The binder covered a patch of the bacterial molybdopterin synthase sulfur carrier subunit made up of a helix, a neighboring strand and the loop between them. The patch mixed exposed glutamates with leucines and methionines.

Target sequence: MIQVKVKCFSQVKYVLGKDEMSLALEPGTTSAELEELVRNQAQGKLDKVTLRIAVNQKYIPAEIELKNGDEVAFIPPVQGG

Starting antibody Fv: VH: QVQLQQSGPGLVKPSGTLSLTCAVSGASKHSKMGASWVRQSPGRGLEWIGGIPRSGTTVYSPSLKSRVTMSVDQPKNQFSLHLTSVTAADTAVYYCARLQAAIWYWGQGTLVTVSS VL: DIQLTQSPSSLSVSVGDRVTITCRASQALSNSLAWYQQKPGKAPKLLLYAVSNLQSGVPSRFSGSGSGTDFTLTISSLQPEDFATYYCQHHSEKLFFGGGTKVEIK

The two are predicted to dock like this:
């Protein structure tokens, strides 16, 4: 298993009601699969929200395979809609 | 949302082969998927049968390893279980389960009775 | 192999009671520990994953905690629909289950 921390900011933090989640993920889990988990936890409240993905404080434009110790953030627009 | 639908016969004769299929829908577009089979009988609780990890070799429960085969049909998003030489002790509800990220999704269950 | 020991094996409780169920592992675990609720004739229903994360649609009266070898499921105020059997589960390459805790009406 790999250990990943999801950092929650702004709208994601408010919708999920937490600053972070610590998760044990199967090796080979991708950033897209993790995003799907976060969106499902939000119960539709993030469906209209564009999220950028940062891994270890670097924006990641494409789906990547996550590694042990990664810190992942799903970042909503600063100005919102 | 990920959904698992099980199919297969619910009655198997002693010494026969138990065969079940699990169809997955609503899954992520990732090309490789993990899956497991679990069974539950009244006196034993939940018992893991085996699993196909996303990136590794299929692993079977030591107690069932000699009689169990699992396979994946990736184009059809289907997982299969075969258990040979069945006895009354194999009577149980059988579940398929699939890990996506940190969450296991479960099929509806299939009661399989081993009886003459 | 990892063994998960649940305590107690059964509870007789009343609506409104605080319920605490423990899961002890034979060795220290990663945080891939989940809790399930199962009612007769139904598949196990996920309550909590990764120790303390509440599954979507599960009431907030359910909570989870723990680390290492000791993990706890808590129901803060038992409701009539909460009478069920509860299982802890750990996964790695294999799946490991606790023996279950039956929560029944007093």
């Amino acid at each position: 298993m790999i250990q990943v921390k999801v950092k929650c900011f702004s709208q994601v933090k408010y919708v999920l009601g937490k600053d972070e989640m610590s998760l044990a993920l199967e090796p080979g889990t991708t950033s897209a699969e993790l995003e799907e988990l976060v969106r499902n936890q939000a119960q539709g409240k993030l469906d209209k929200v564009t999220l950028r993905i940062a891994v270890n404080q670097k924006y990641i434009p494409a789906e990547i395979e996550l590694k042990n110790g990664d810190e992942v953030a799903f970042i909503p627009p600063v100005q919102g809609g | 949302q990920v959904q698992l639908q099980q199919s297969g016969p619910g009655l198997v004769k002693p010494s026969g082969t138990l065969s079940l299929t699990c169809a997955v829908s609503g899954a992520s577009k990732h090309s490789k998927m993990g899956a497991s089979w679990v069974r539950q009988s009244p006196g034993r609780g939940l018992e893991w049968i085996g699993g196909i990890p996303r990136s590794g070799t299929t692993v079977y429960s030591p107690s069932l390893k000699s009689r169990v085969t699992m396979s994946v049909d990736q184009p059809k998003n289907q997982f299969s279980l075969h258990l040979t030489s069945v006895t009354a002790a194999d009577t149980a509800v059988y579940y398929c389960a699939r890990l996506q990220a940190a969450i296991w999704y479960w099929g509806q269950g299939t009661l399989v009775t081993v009886s003459s | 192999d990892i063994q998960l020991t649940q305590s107690p094996s059964s509870l007789s409780v009343s609506v409104g009671d605080r319920v605490t169920i423990t899961c002890r592992a034979s060795q220290a675990l990663s945080n891939s520990l989940a809790w399930y609720q199962q009612k007769p004739g139904k598949a196990p229903k996920l309550l909590l994953y990764a120790v303390s994360n509440l599954q979507s649609g599960v009431p907030s009266r359910f909570s989870g905690s723990g680390s290492g070898t000791d993990f706890t499921l808590t129901i803060s105020s038992l409701q009539p629909e909460d009478f069920a059997t509860y299982y802890c589960q750990h996964h790695s390459e294999k799946l490991f289950f606790g023996g279950g805790t039956k929560v029944e009406i007093k």

All structures and binding effects here were computed estimates, and would need experiments to confirm them. Numbering runs sequentially along each chain. Binder residues are marked heavy or light, and unmarked residues belong to the target. Each mutant was built on, and compared with, the best design so far, called the incumbent.

The first mutant combined heavy G34S, heavy T57S and light S52D. Heavy G34, in CDR-H1, had grazed target E26, while the other two had no steady contact. It ranked better than the start and became the incumbent. Heavy S34 hydrogen-bonded to E26, and light D52 came near K18. Giving the carboxylate a small hydrogen-bond donor probably helped, though no mutation was tested alone.

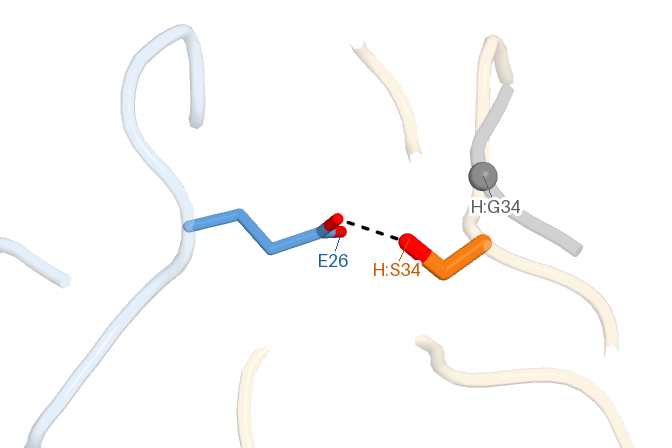
Heavy G34S beside target E26, with the old side chain gray, the new one orange and target residues blue. Here and below, any dashes link polar atoms that lie close in one sampled model; some don't hold up in repeat predictions, and the text doesn't count them.

Heavy S34A and heavy L99N altered that serine and a CDR-H3 leucine that packed against the same E26. This mutant scored far below the incumbent. The alanine only brushed E26, the asparagine found no partner, and the pose shifted. Removing the hydroxyl and the nonpolar packing together probably left E26 poorly held.

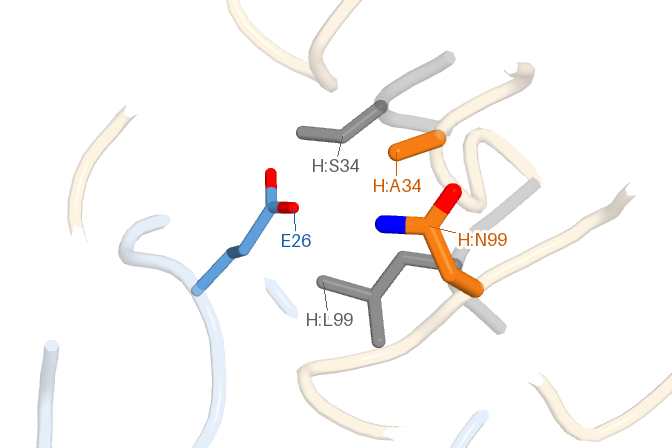
Heavy S34A and heavy L99N near target E26.

Heavy Q100L replaced a CDR-H3 glutamine that hydrogen-bonded to target E36, and light S32A a serine at the edge of A24. The pair was predicted to bind better and was carried forward. Heavy L100 lay against E33 and E36, while heavy A101, A102 and I103 gained packing on L34, L23 and Q41, respectively. Glutamates offer nonpolar stems as well as charged tips, and covering them may have seated the loop more snugly.

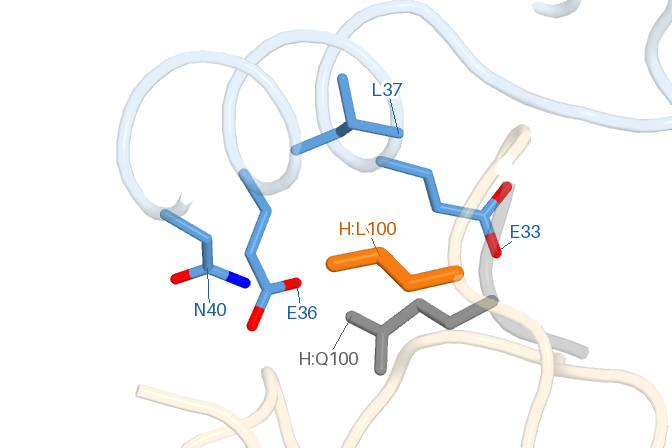
Heavy Q100L with target E33, E36, L37 and N40.

Next came heavy R54T, light S30F and light Y49A. Heavy R54, in CDR-H2, had lain across target E26 and G28, bonded to the G28 backbone and formed a salt bridge with E33. Light S30 had touched M1, and the framework residue light Y49 had covered M21, L23 and Q41. The mutant ranked far lower. No reliable pose emerged, plausibly because a large contact residue had been cut back on each chain.

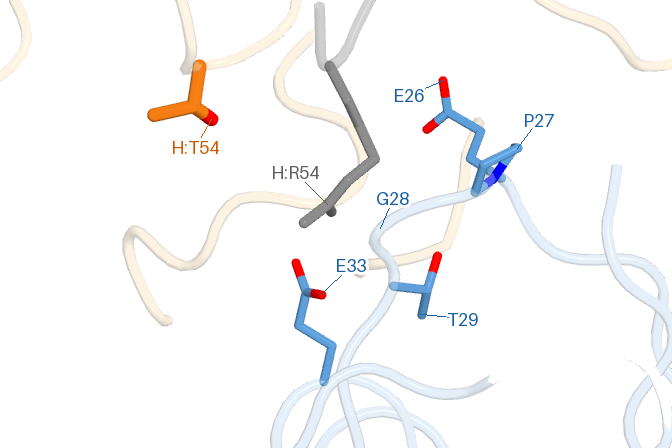
Heavy R54T laid onto the earlier design's pose, with target E26, G28 and E33.

Heavy V59Y, heavy A101V and light S30N changed, in turn, a residue with no steady contact, an alanine against target L34 and L37, and the serine on M1. The mutant ranked about level, so the incumbent stayed. Heavy V101 also reached L25 and E33, light N30 moved onto A24, and heavy Y59 touched nothing steadily. However, heavy L100 and A102 lost their packing, suggesting that the extra bulk merely traded contacts with its neighbors.

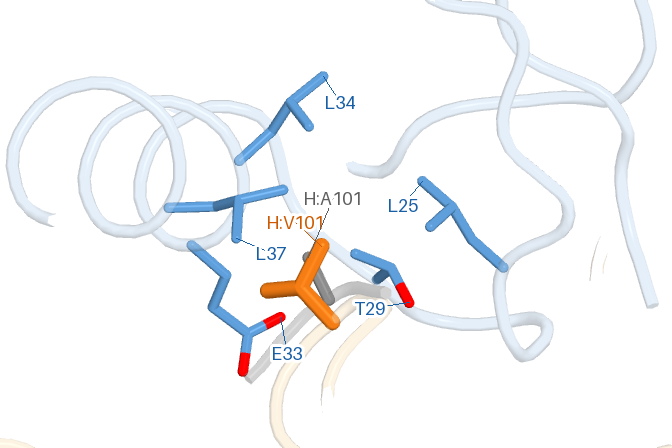
Heavy A101V among target L25, E33, L34 and L37.

Heavy A27G and S31N changed CDR-H1 residues that skimmed target E36 and E33, while heavy R54G removed the arginine spanning E26, G28 and E33. Predicted binding was far worse. None of the new residues held a contact, the pose moved, and heavy L100 came off the helix. Losing the arginine's reach and charge was the likeliest cause, although the added glycines may also have loosened the loops.

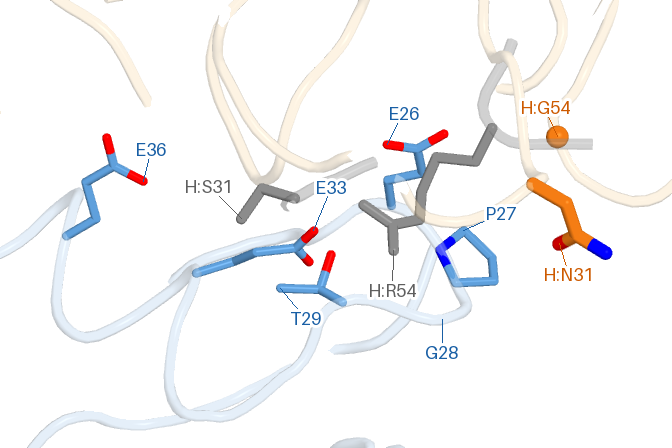
Heavy R54G and heavy S31N with target E26, G28, E33 and E36.

Heavy S34R and L99I changed the serine and leucine on target E26, and heavy L100R the leucine on E33 and E36. The result scored far below the incumbent. Heavy R34 formed a salt bridge with E26, heavy R100 did so with E33 and E36, and heavy I99 still packed on E26. Yet heavy A101 and A102 lost L34 and L23. The long, charged side chains may have cost more in fit and desolvation than their ion pairs returned.

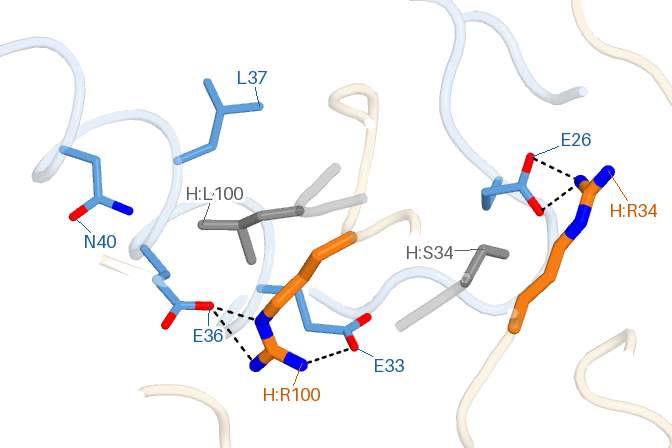
Heavy L100R and heavy S34R facing target E26, E33 and E36.

Light S30N and light H91D changed the serine on target M1 and a CDR-L3 histidine just touching it. This mutant ranked worse. Both new residues made only glancing contacts, and light Y49 lost M21. Because light S30N had already appeared in an evenly ranked mutant, suspicion fell on the aspartate, perhaps unwelcome near an acidic surface.

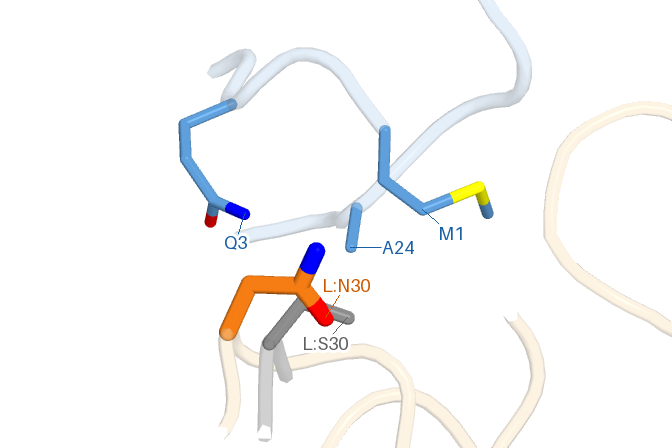
Light S30N near target M1, Q3 and A24.

Heavy S31E replaced the serine beside target E33, and heavy I103R an isoleucine packed on L37 and Q41. The mutant was predicted to bind far worse. Heavy E31 put negative charge next to E33. Heavy R103 kept L37 and hydrogen-bonded to N40, but heavy L100, A101 and A102 all lost packing. Charge repulsion and a disturbed CDR-H3 were both plausible causes.

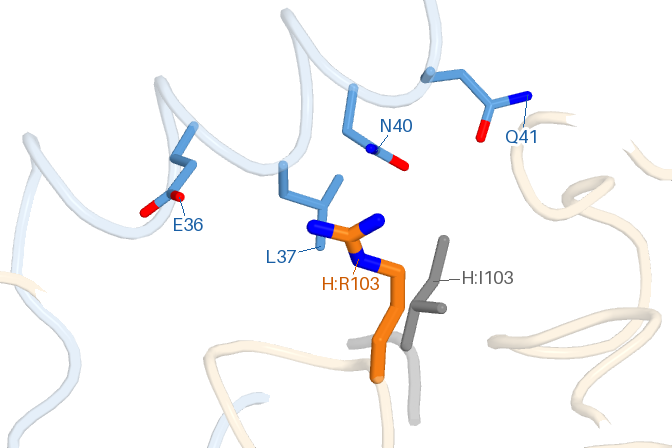
Heavy I103R with target L37, N40 and Q41.

Heavy G26F, light A32Y and light S92A involved peripheral residues: the glycine grazed target E36, the alanine grazed M1 and A24, and the serine had no steady partner. The ranking was essentially unchanged, and the incumbent remained. Light Y32 packed on M1, light A92 brushed M1 and E26, and heavy F26 found nothing. The rim apparently had room for aromatics but little to offer them.

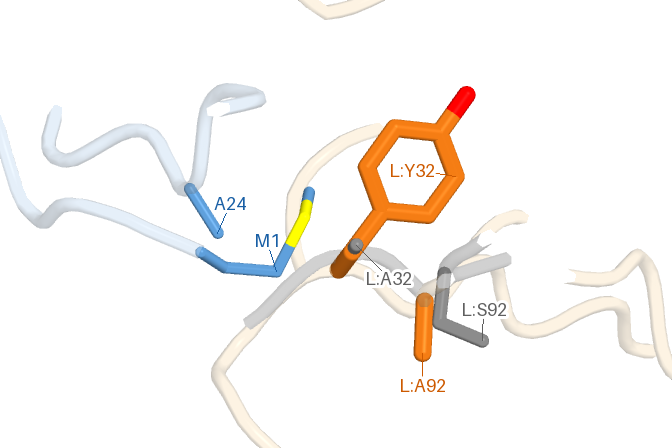
Light A32Y and light S92A near target M1 and A24.

Heavy M33I, V59Y and Y105D followed. Heavy M33 had been marginally in touch with target E33, heavy Y105 with N40 and Q41, and heavy V59 with nothing. The mutant ranked higher and became the incumbent. None of the new side chains contacted the target steadily, so their contacts did not explain the gain. An indirect effect on the loops was possible, since heavy S31 now hydrogen-bonded to E36 and heavy L100 also covered L37.

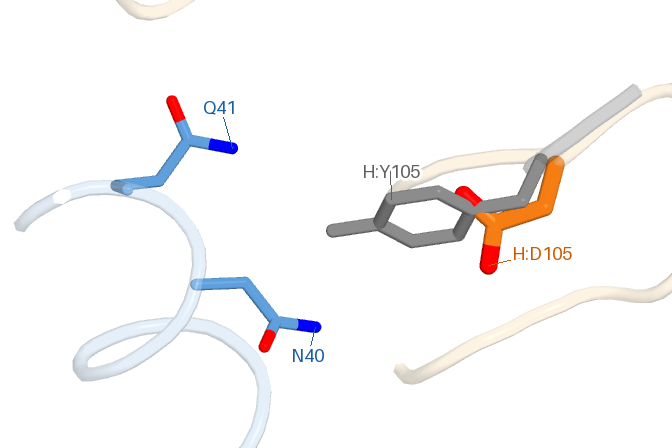
Heavy Y105D near target N40 and Q41.

Heavy S31P and L100I changed those two residues, and heavy R54S replaced the arginine on target E26, G28 and E33. This mutant scored below the incumbent. The proline lost the E36 bond, heavy S54 scarcely reached E26, and heavy I100 kept E36 and L37 but not E33. Heavy K32 took up a salt bridge with E33, which may explain why the drop was milder than in the earlier mutants lacking the arginine.

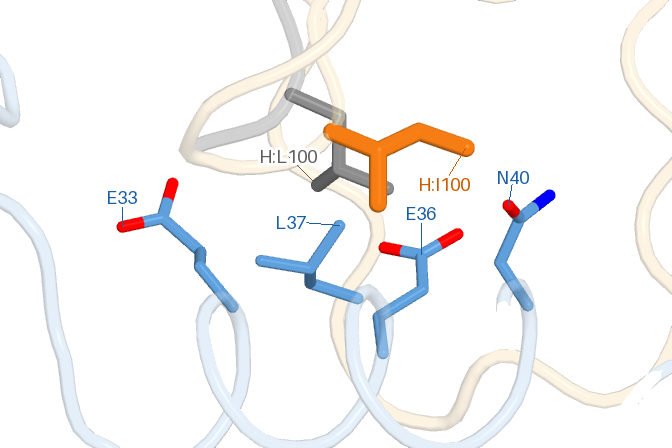
Heavy L100I against target E33, E36 and L37.

Heavy H30P, P53I and L100Y replaced a histidine on target E63, a proline grazing E26, and the leucine across E33, E36 and L37. The combination ranked far worse. Heavy P30 lost E63, and heavy I53 stayed marginal. Heavy Y100 packed on both helix glutamates and hydrogen-bonded to E36, but gave up L37. The ring may have fitted less well than leucine, or moving the prolines may have strained the loops.

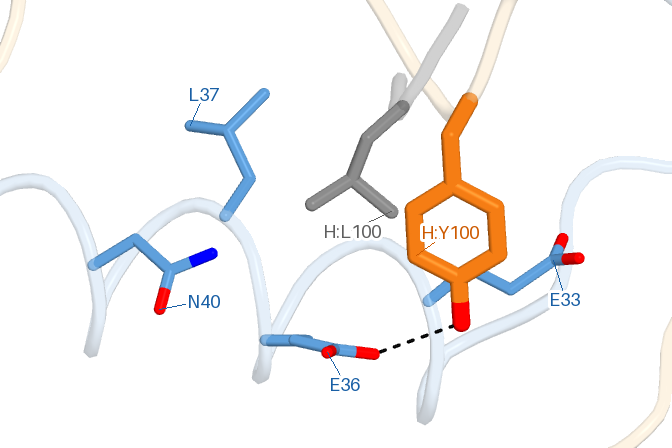
Heavy L100Y with target E33, E36 and L37.

Heavy P53F changed the same proline, light Y49T the tyrosine on target M21 and Q41, and light S56R a CDR-L2 serine that packed on Q41 and Q43 and bonded to Q41 through its backbone. The mutant was predicted to bind far worse. In a shifted pose, heavy F53 met P27, light R56 reached N40 and formed a salt bridge with D47, and light T49 had no steady contact. The new pairings apparently could not make up for the lost ring and the original seating.

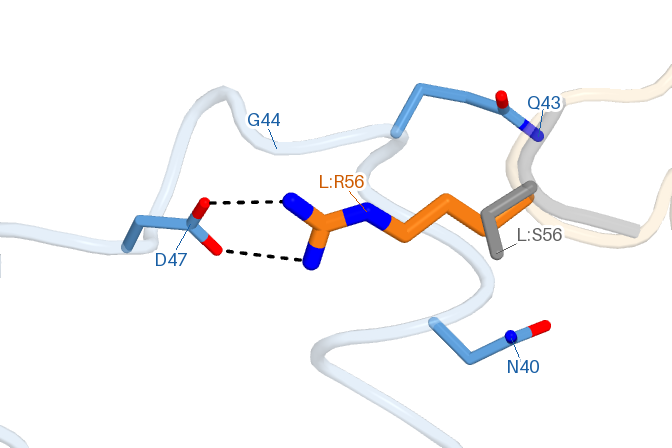
Light S56R near target N40, Q43 and D47, with the old binder laid onto the new pose.

Heavy H30D, light Y49F and light A50G changed the histidine on target E63, that same tyrosine, and an alanine skimming S22 and L23. The mutant scored on a par with the incumbent, which was kept. Light F49 held M21 and Q41 and added L23, suggesting that the ring mattered more than the hydroxyl. Light G50 only brushed S22. Heavy D30 sat near the like-charged E63, a cost perhaps offset by new hydrogen bonds from heavy S31 and K32 to E33.

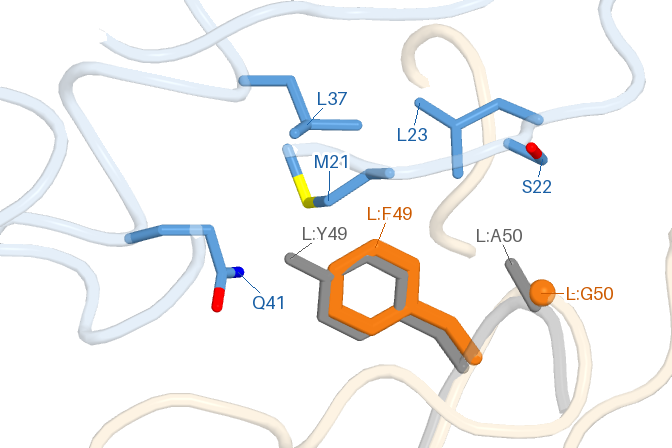
Light Y49F and light A50G with target M21, S22, L23 and Q41.

Heavy S34E, R54K and A102V altered the hydrogen-bond donor to target E26, the arginine on E26, G28 and E33, and the alanine against L23. The mutant ranked far lower. It had no dependable pose, so its contacts were unknown. A glutamate facing E26 would be expected to repel it, though lysine's smaller head group or valine's bulk could also have contributed.

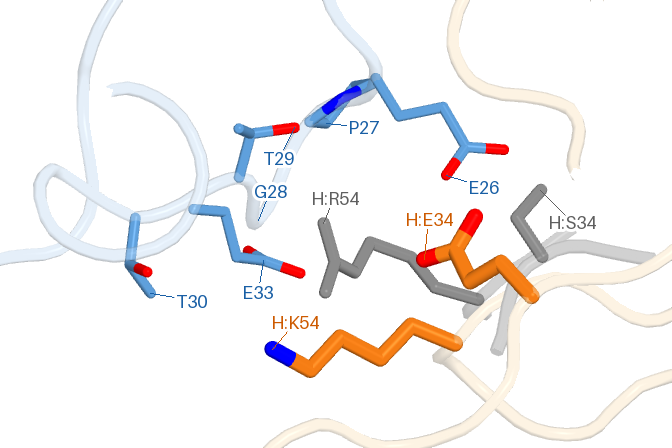
Heavy R54K and heavy S34E laid onto the earlier design's pose, with target E26, G28 and E33.

Heavy L99W came with light S30D and light D52Y. The leucine had packed on target E26, the serine had grazed Q3 and A24, and the aspartate had held K18 by a salt bridge and a backbone hydrogen bond. This mutant scored far below the incumbent. Heavy W99 still packed on E26 and light D30 met A24, but light Y52 left K18 and merely brushed S22. The lost ion pair was a likely cost, possibly compounded by crowding from the tryptophan.

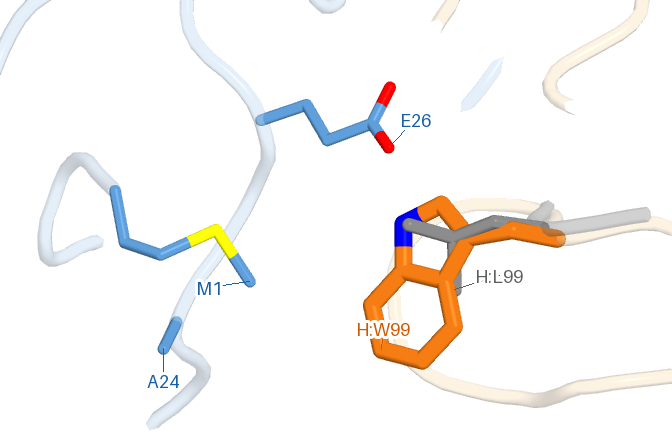
Heavy L99W with target M1, A24 and E26.

Heavy L100H, heavy I103P and light Q55S replaced the leucine across target E33, E36 and L37, the isoleucine on L37, and a glutamine hydrogen-bonded to Q41. Predicted binding was far worse. Heavy H100 kept only E33, the other new residues had no steady contact, and heavy A101 also left L37. Although heavy W104 moved onto L37, the loss of CDR-H3's aliphatic cover probably weakened its grip on the helix.

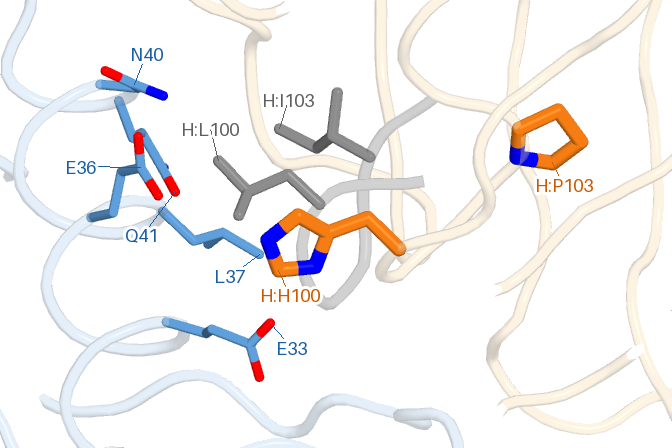
Heavy L100H and heavy I103P with target E33, E36, L37 and Q41.

The best design overall was the incumbent carrying heavy M33I, G34S, T57S, V59Y, Q100L and Y105D with light S32A and S52D. It ranked far better than the start, and its interface was predicted with confidence.

Final sequence: VH: QVQLQQSGPGLVKPSGTLSLTCAVSGASKHSKISASWVRQSPGRGLEWIGGIPRSGSTYYSPSLKSRVTMSVDQPKNQFSLHLTSVTAADTAVYYCARLLAAIWDWGQGTLVTVSS VL: DIQLTQSPSSLSVSVGDRVTITCRASQALSNALAWYQQKPGKAPKLLLYAVDNLQSGVPSRFSGSGSGTDFTLTISSLQPEDFATYYCQHHSEKLFFGGGTKVEIK

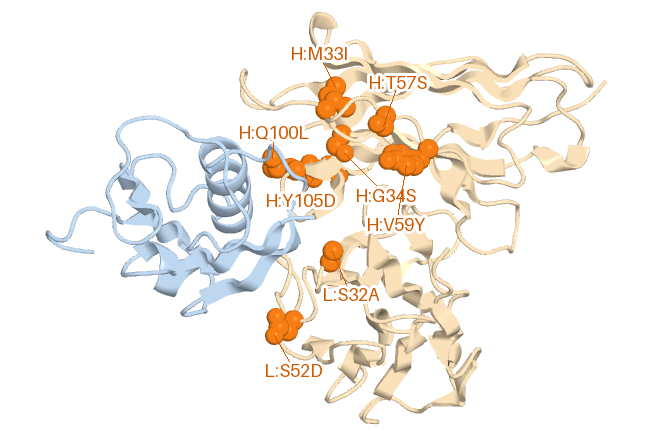
The whole final complex, with the target pale blue, the binder pale orange and side chains that differ from the start as orange spheres.

The predictions favored an aliphatic CDR-H3 laid along the target's helix: leucine at heavy 100 over E33, E36 and L37, small residues at heavy 101 and 102 against L34, L37 and L23, and isoleucine at heavy 103 on L37. Around target E26 they favored a small hydrogen-bond donor at heavy 34, leucine at heavy 99, and arginine at heavy 54 reaching across to E33. Heavy S28, S31 and R98 supplied polar partners for E36.

On the light chain, the predictions favored an aromatic ring at position 49 over target M21 and Q41, and aspartate at 52 beside K18. Light N31 bonded to the strand backbone, light N53 to K18, and light Q55 and S56 to Q41.

Since mutations always came in groups, these preferences remained inferences. The changes to avoid appeared to be acidic residues facing E26 or E33, shortening heavy R54 or light Y49, and putting arginine, proline or large rings into the close-fitting part of CDR-H3. Even on this acidic surface, extra salt bridges did not rescue mutants that had lost their nonpolar packing.